Side-chain replacements in a minibinder against a Phytophthora parasitica phospholipase D-like domain-containing protein

This site asks a binder to deal with charged and greasy surfaces side by side. The target, a phospholipase D-like domain-containing protein from Phytophthora parasitica, presents helices bearing lysine, arginine and glutamate alongside leucine and valine, with a short stretch of strand nearby. All structures here were computed, and every verdict on binding came from a predicted interface score, with nothing measured.

Target sequence: MVSKPDFVQADDVYTDVLDADAATRQDLLNRLRKSTASKACFVYYALTDGEFYIEMIRLHRLGKSVQVIIDKGWTRCCTAVRKCVLELVVAGIPVYHSLHLMHYKLLTIWDEDSAFAVGGSANLTKAAWTRNDEFIFHVEGRGAYQAQERFDTLLQK

Starting binder, a helical design of 81 residues: GLRGYISGADDAMRRARQEAGPDFERLIREVRGLLAAAKRELDAVERAGEDAHATEVVVMLLQDYIEDLQEAEREWRRRNG

Folding the sequences together gives this model.
């Protein structure tokens, strides 16, 4: 369990609320591509977008810690999710499946001595970032550490 | 390898959905063969002391494909008597 300093006051960086669209999708992909992250965690109800899981694989191949949690029910129902899971595990990335419905849409990235998180309504699917009405929020500081706690709690189940 | 097992199972599902009178018994037997092969690979990986995670996940996925074929067969029988 990571010890959390209090970032709420002077050290909070920001929270930004955005639409999930082509521009914010590209911004997030660019952030992942340029990341010096030592650790990245992804917990998503649905993951089918190849550009995202290609970046997960790239981080892993650079020696970074990447972990993924996916909804078991959705993996059972959707062949595209199964193919994504296959590509991730063949690359050596640990992919865990929830025992119960898991409806999260959350990632965390640990750059050096800080963390940022993206959450909201958008899965990592093309539809979520093109034709659906979805939102995301980007948080840094305390909120990102708290997001990591939610991921770690799911892993223990 | 592991991709081959999943590709074979995907192909079996595609045929089950596309054929007018699918041979579900044969398709399920094919995927059960893939599952058996994946389980042998899992056993070998474990005996070698290697990381078995990817193979364990593929075994799980192949079991899902078998269940999908069985459900598709039940649905086909409901529609076709």

Each variant was compared with the parent, meaning the best design up to that point.

1. D68F replaced an aspartate on binder helix 3 that formed salt bridges with target R76 and R82. The variant was about level by the score and was not kept. The phenylalanine lay against R76, so contact with the ring may have made up for the lost charge pairs.

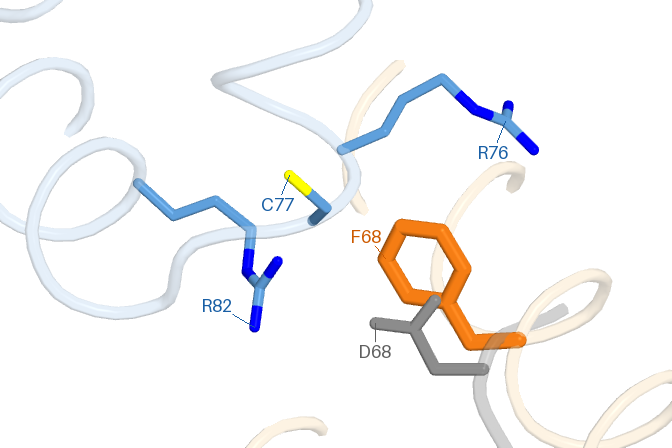
D68F near target R76, C77 and R82, with the old side chain gray, the new one orange and target residues blue. Each close-up shows one of several predicted models, with close polar atoms joined by dashes; only those that persist from model to model count as bonds in the text.

2. H53M changed a helix 3 histidine that rested against target P94 and Y96 and hydrogen-bonded to the backbone of V95. It was predicted to bind more weakly, and H53 stayed. The variant could not be placed reliably on the target, perhaps because methionine cannot supply that hydrogen bond to the strand.

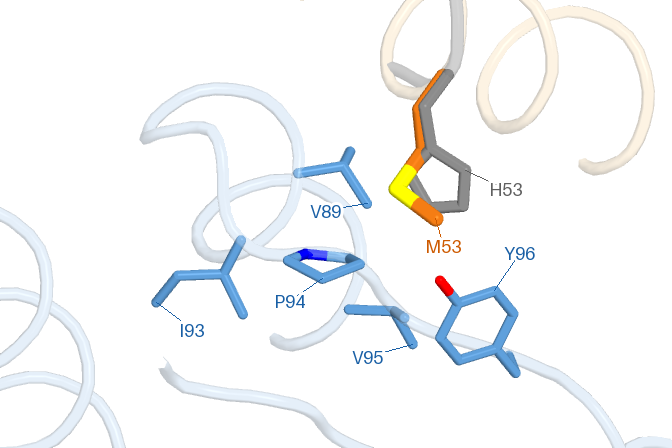
H53M laid onto the parent's pose, with target V89, I93, P94, V95 and Y96.

3. D64F exchanged a helix 3 aspartate that paired with target K72 and touched R76. This variant was far superior by the score and became the parent. The ring contacted target K72, T75 and R76, while binder D68 lost its salt bridge to R76. Lysine and arginine have long hydrocarbon stems, and covering them was probably worth more here than an exposed ion pair.

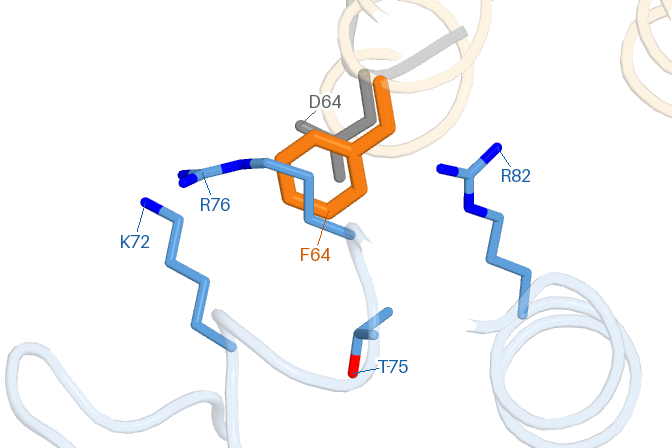
D64F beside target K72, T75, R76 and R82.

4. R3M, on helix 1, replaced an arginine that formed a salt bridge with target E87 and touched V90. The replacement was computed to be unfavorable and was dropped. Methionine contacted target L86 and V90, and binder D68 regained its bridge to R76, but these apparently did not repay the loss of the E87 pairing.

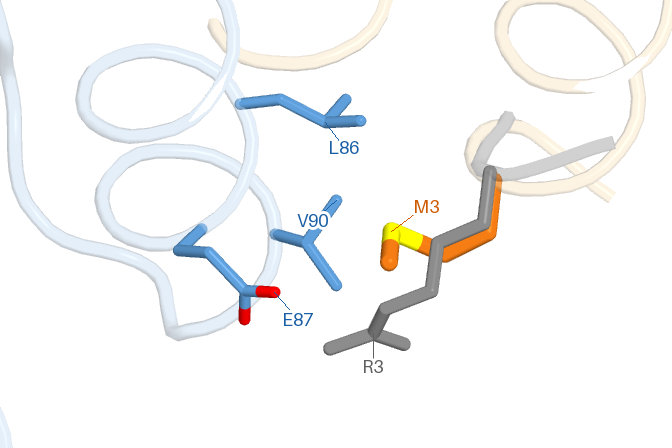
R3M with target L86, E87 and V90.

5. F64Q put a polar amide in place of the ring lying against target K72, T75 and R76. Predicted binding was much weaker, so F64 remained. No dependable bound arrangement emerged, and glutamine likely offered too little nonpolar surface for this patch.

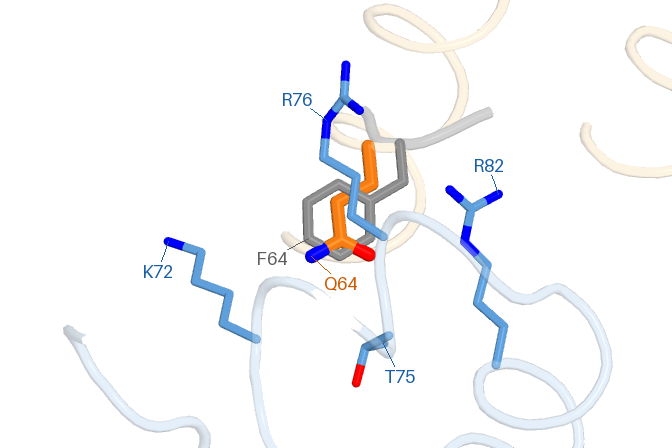
F64Q among target K72, T75, R76 and R82.

6. E67D shortened a helix 3 glutamate that paired with target R76. The score hardly moved, and the parent was retained. Aspartate made the same salt bridge, suggesting that the flexible arginine could accommodate either length.

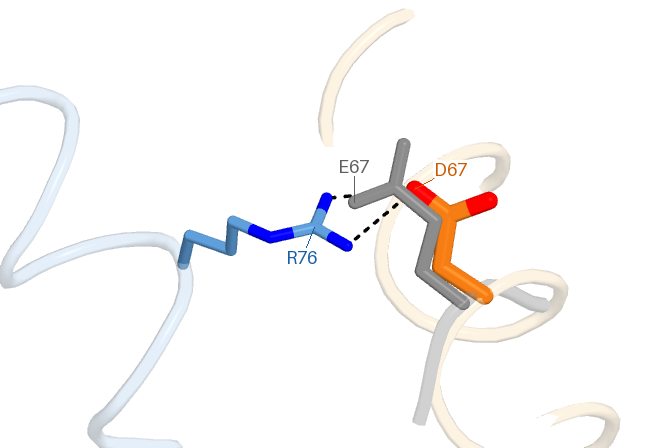
E67D next to target R76.

7. F64E placed a negative charge where the ring met target K72, T75 and R76. It was far inferior by the score and was discarded, with its position on the target left uncertain. Together with the aspartate and glutamine results, this implied that nonpolar coverage mattered more at position 64 than complementing the nearby positive charges.

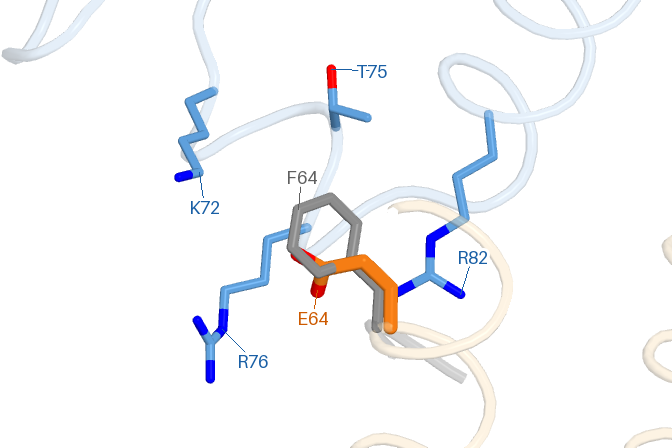
F64E with target K72, T75, R76 and R82.

8. V57I added a carbon to a helix 3 valine in contact with target V89. The change was computed to be about neutral and was not carried forward. Isoleucine touched the same residue, so there seemed to be room for the extra bulk but little to gain from it.

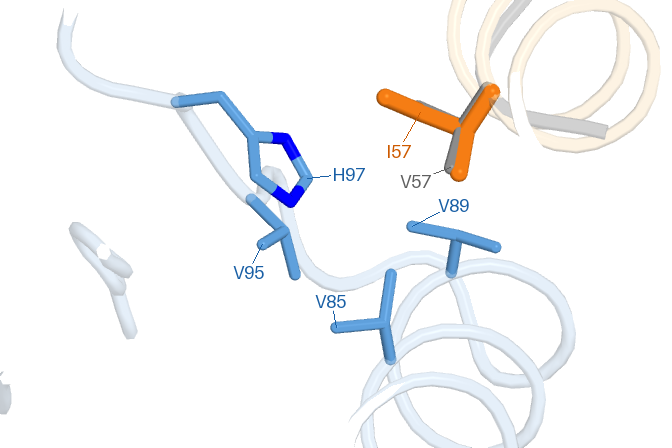
V57I near target V85, V89, V95 and H97.

9. M60E replaced a helix 3 methionine that leaned on target H97 in the parent. It was expected to hurt binding, and M60 stayed. Glutamate nevertheless formed a salt bridge with target K72 and a hydrogen bond to H97. Stripping water from a carboxylate may have cost more than those interactions returned.

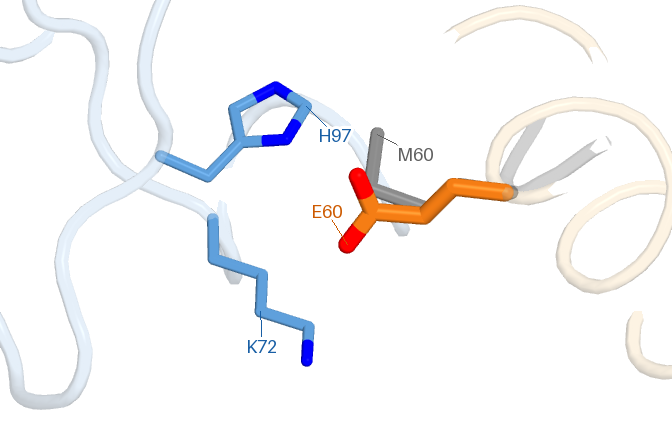
M60E with target K72 and H97.

10. V58L enlarged a helix 3 valine that only grazed target L86. The variant was predicted to bind far more weakly and was set aside. Leucine made no consistent target contact, although binder L2 now touched target V90. The contacts did not explain so large a drop; disturbed packing between the binder's helices was one possibility.

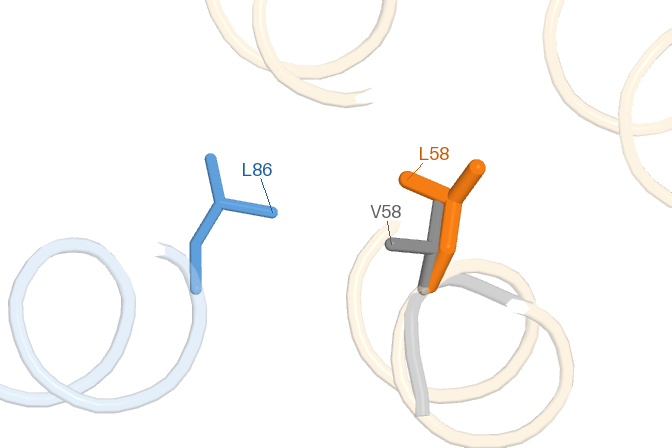
V58L beside target L86.

11. L61R swapped a helix 3 leucine that sat against target R82 for arginine. This was computed to be strongly unfavorable, and the leucine was kept. The modelled complex was too uncertain to assign contacts, but losing nonpolar packing while bringing a positive charge up to R82 was a plausible cause.

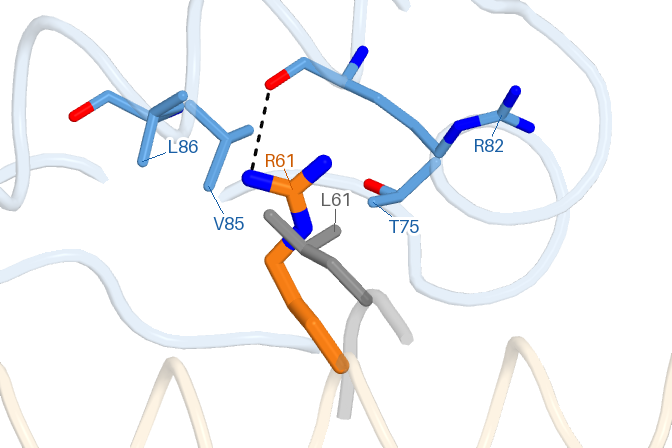
L61R among target T75, R82, V85 and L86.

12. V58R introduced a long, charged side chain at the valine that brushed target L86. By the score it was far inferior, leaving the parent unchanged. No trustworthy binding geometry was found. Since leucine had also fared badly, position 58 may have needed valine's compact shape, with hydrophobicity alone being insufficient.

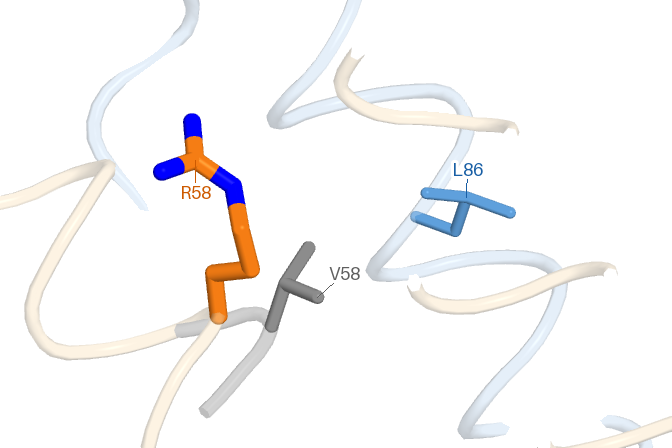
V58R near target L86.

13. F24Y added a hydroxyl to a helix 2 phenylalanine that had no persistent contact with the target. Predicted binding was essentially unchanged, and F24 stayed. Tyrosine also remained clear of the interface, which presumably explained the indifference.

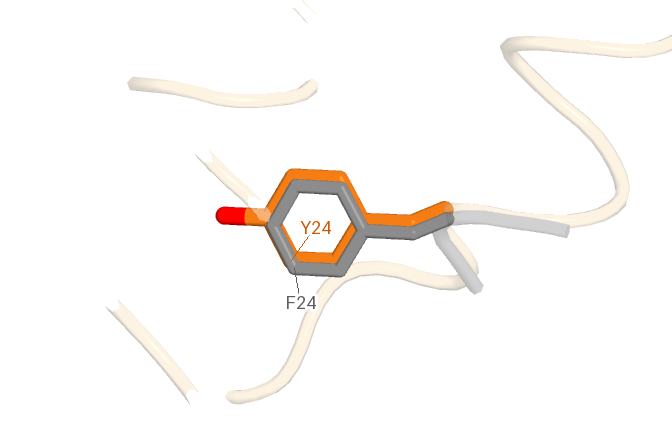
F24Y, with no target residue close enough to be drawn.

14. I6N replaced a helix 1 isoleucine nestled against target L86. The replacement was expected to hurt a great deal and was rejected. Asparagine still touched L86, but a polar amide is a poor partner for leucine, so the contact probably survived without its hydrophobic benefit.

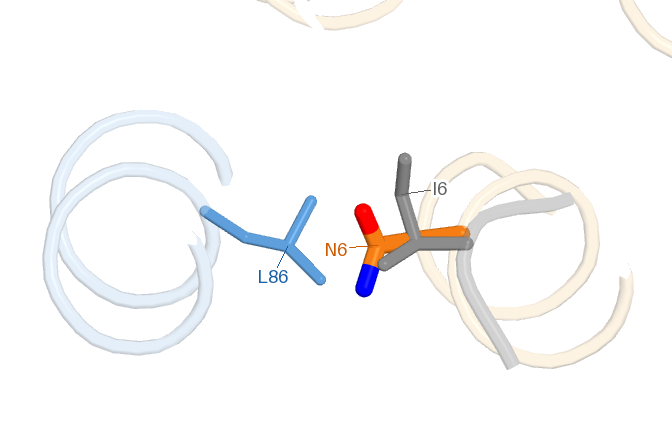
I6N next to target L86.

15. M60H put a histidine in place of the methionine resting on target H97. Much weaker binding was predicted, and the parent stood. The new ring held no lasting contact with the target. Taken with M60E, this suggested a preference for a flexible, nonpolar side chain here.

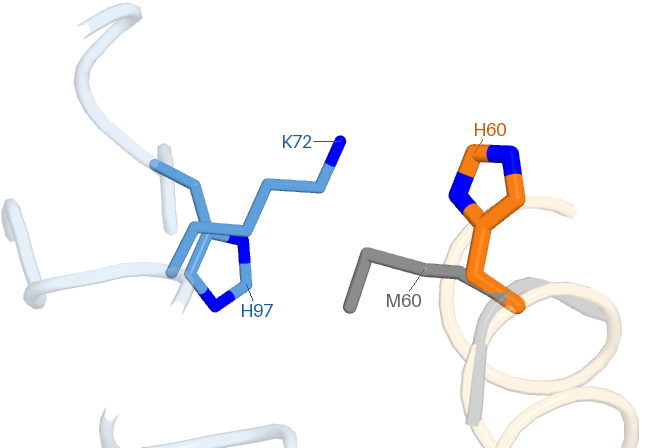
M60H with target K72 and H97.

16. S7Y enlarged a helix 1 serine that had no regular partner on the target. The variant was predicted to bind more tightly and became the parent. Tyrosine hydrogen-bonded to target E87; elsewhere, binder D10 gained a salt bridge with target K83, and binder Y65 came against target T79. The longer side chain likely spanned a gap that serine could not, and may have helped settle the surrounding interface.

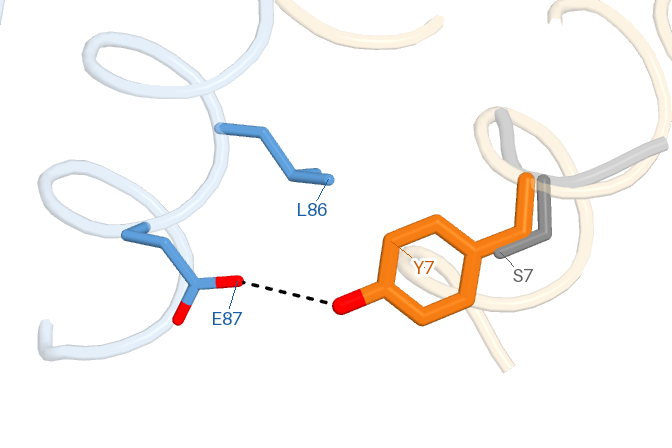
S7Y beside target L86 and E87.

17. E67M removed the charge of the helix 3 glutamate paired with target R76. It was expected neither to help nor to hurt appreciably, and was not adopted. Methionine lay along R76 instead, apparently an even trade of an ion pair for packing, much as with D68F.

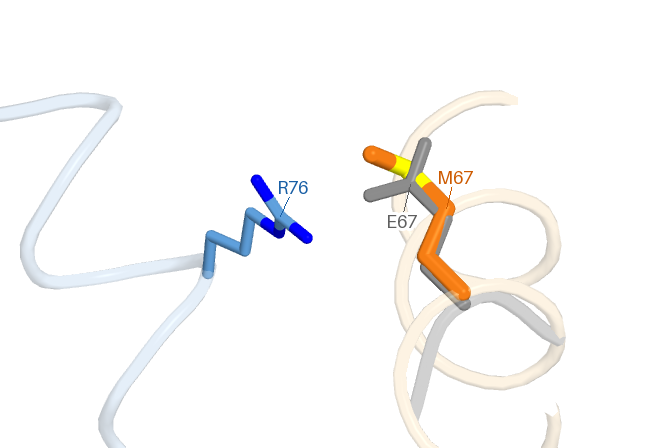
E67M near target R76.

18. V57I again replaced the valine touching target V89, this time in the parent carrying Y7. The two designs were comparable by the score, so valine remained. Isoleucine kept the V89 contact and binder H53 also reached that residue, but the added contact seemed to contribute little.

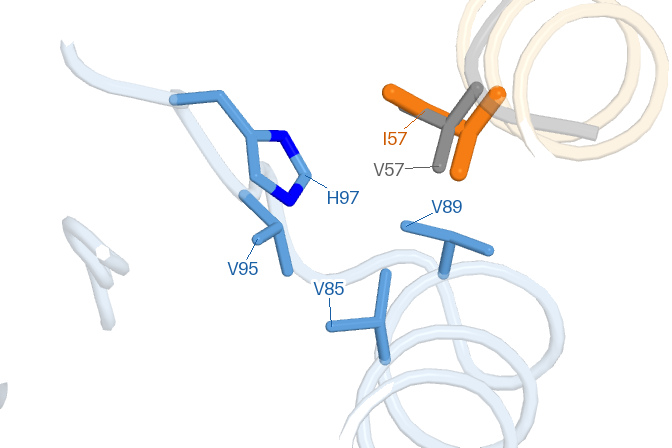
V57I in the Y7 parent, with target V85, V89, V95 and H97.

The best design overall was D64F+S7Y, which was far superior to the start by the score and had a confidently predicted interface.

Final sequence: GLRGYIYGADDAMRRARQEAGPDFERLIREVRGLLAAAKRELDAVERAGEDAHATEVVVMLLQFYIEDLQEAEREWRRRNG

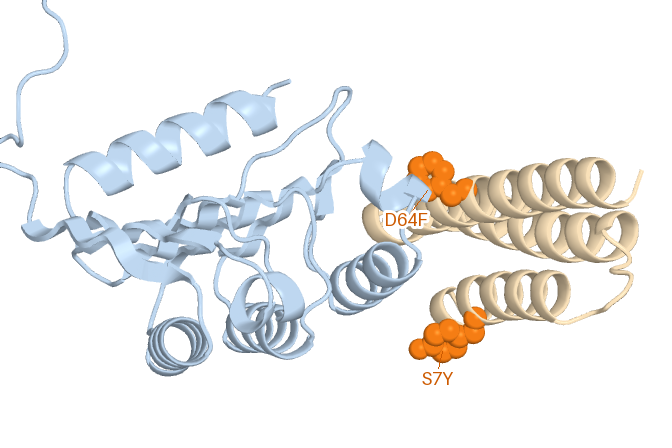
The whole final complex, with the target pale blue, the binder pale orange and the side chains that differ from the start as orange spheres.

On binder helix 3, the predictions favored broad nonpolar contact, even against the target's basic residues. The clearest case was an aromatic ring at position 64, covering target K72, T75 and R76. It was supported by leucine at 61 against target R82, methionine at 60 against target H97, and valine or isoleucine at 57 against target V89. Histidine at 53, hydrogen-bonded to the target strand, was preferred to methionine. Binder positions 67 and 68 were more permissive: their acids paired with target arginines in the final model, but each could be traded singly for the nonpolar residue tried there.

On helix 1, the predictions favored a hydrophobic residue at 6 against target L86, with polar partners around it: arginine at 3 and tyrosine at 7 for target E87. Binder D10 also paired with target K83, although its contribution was never tested alone. The choices they disfavored were acids or an amide at 64, polar or charged replacements at 6, 60 and 61, loss of the charge at 3, and side chains larger than valine at 58.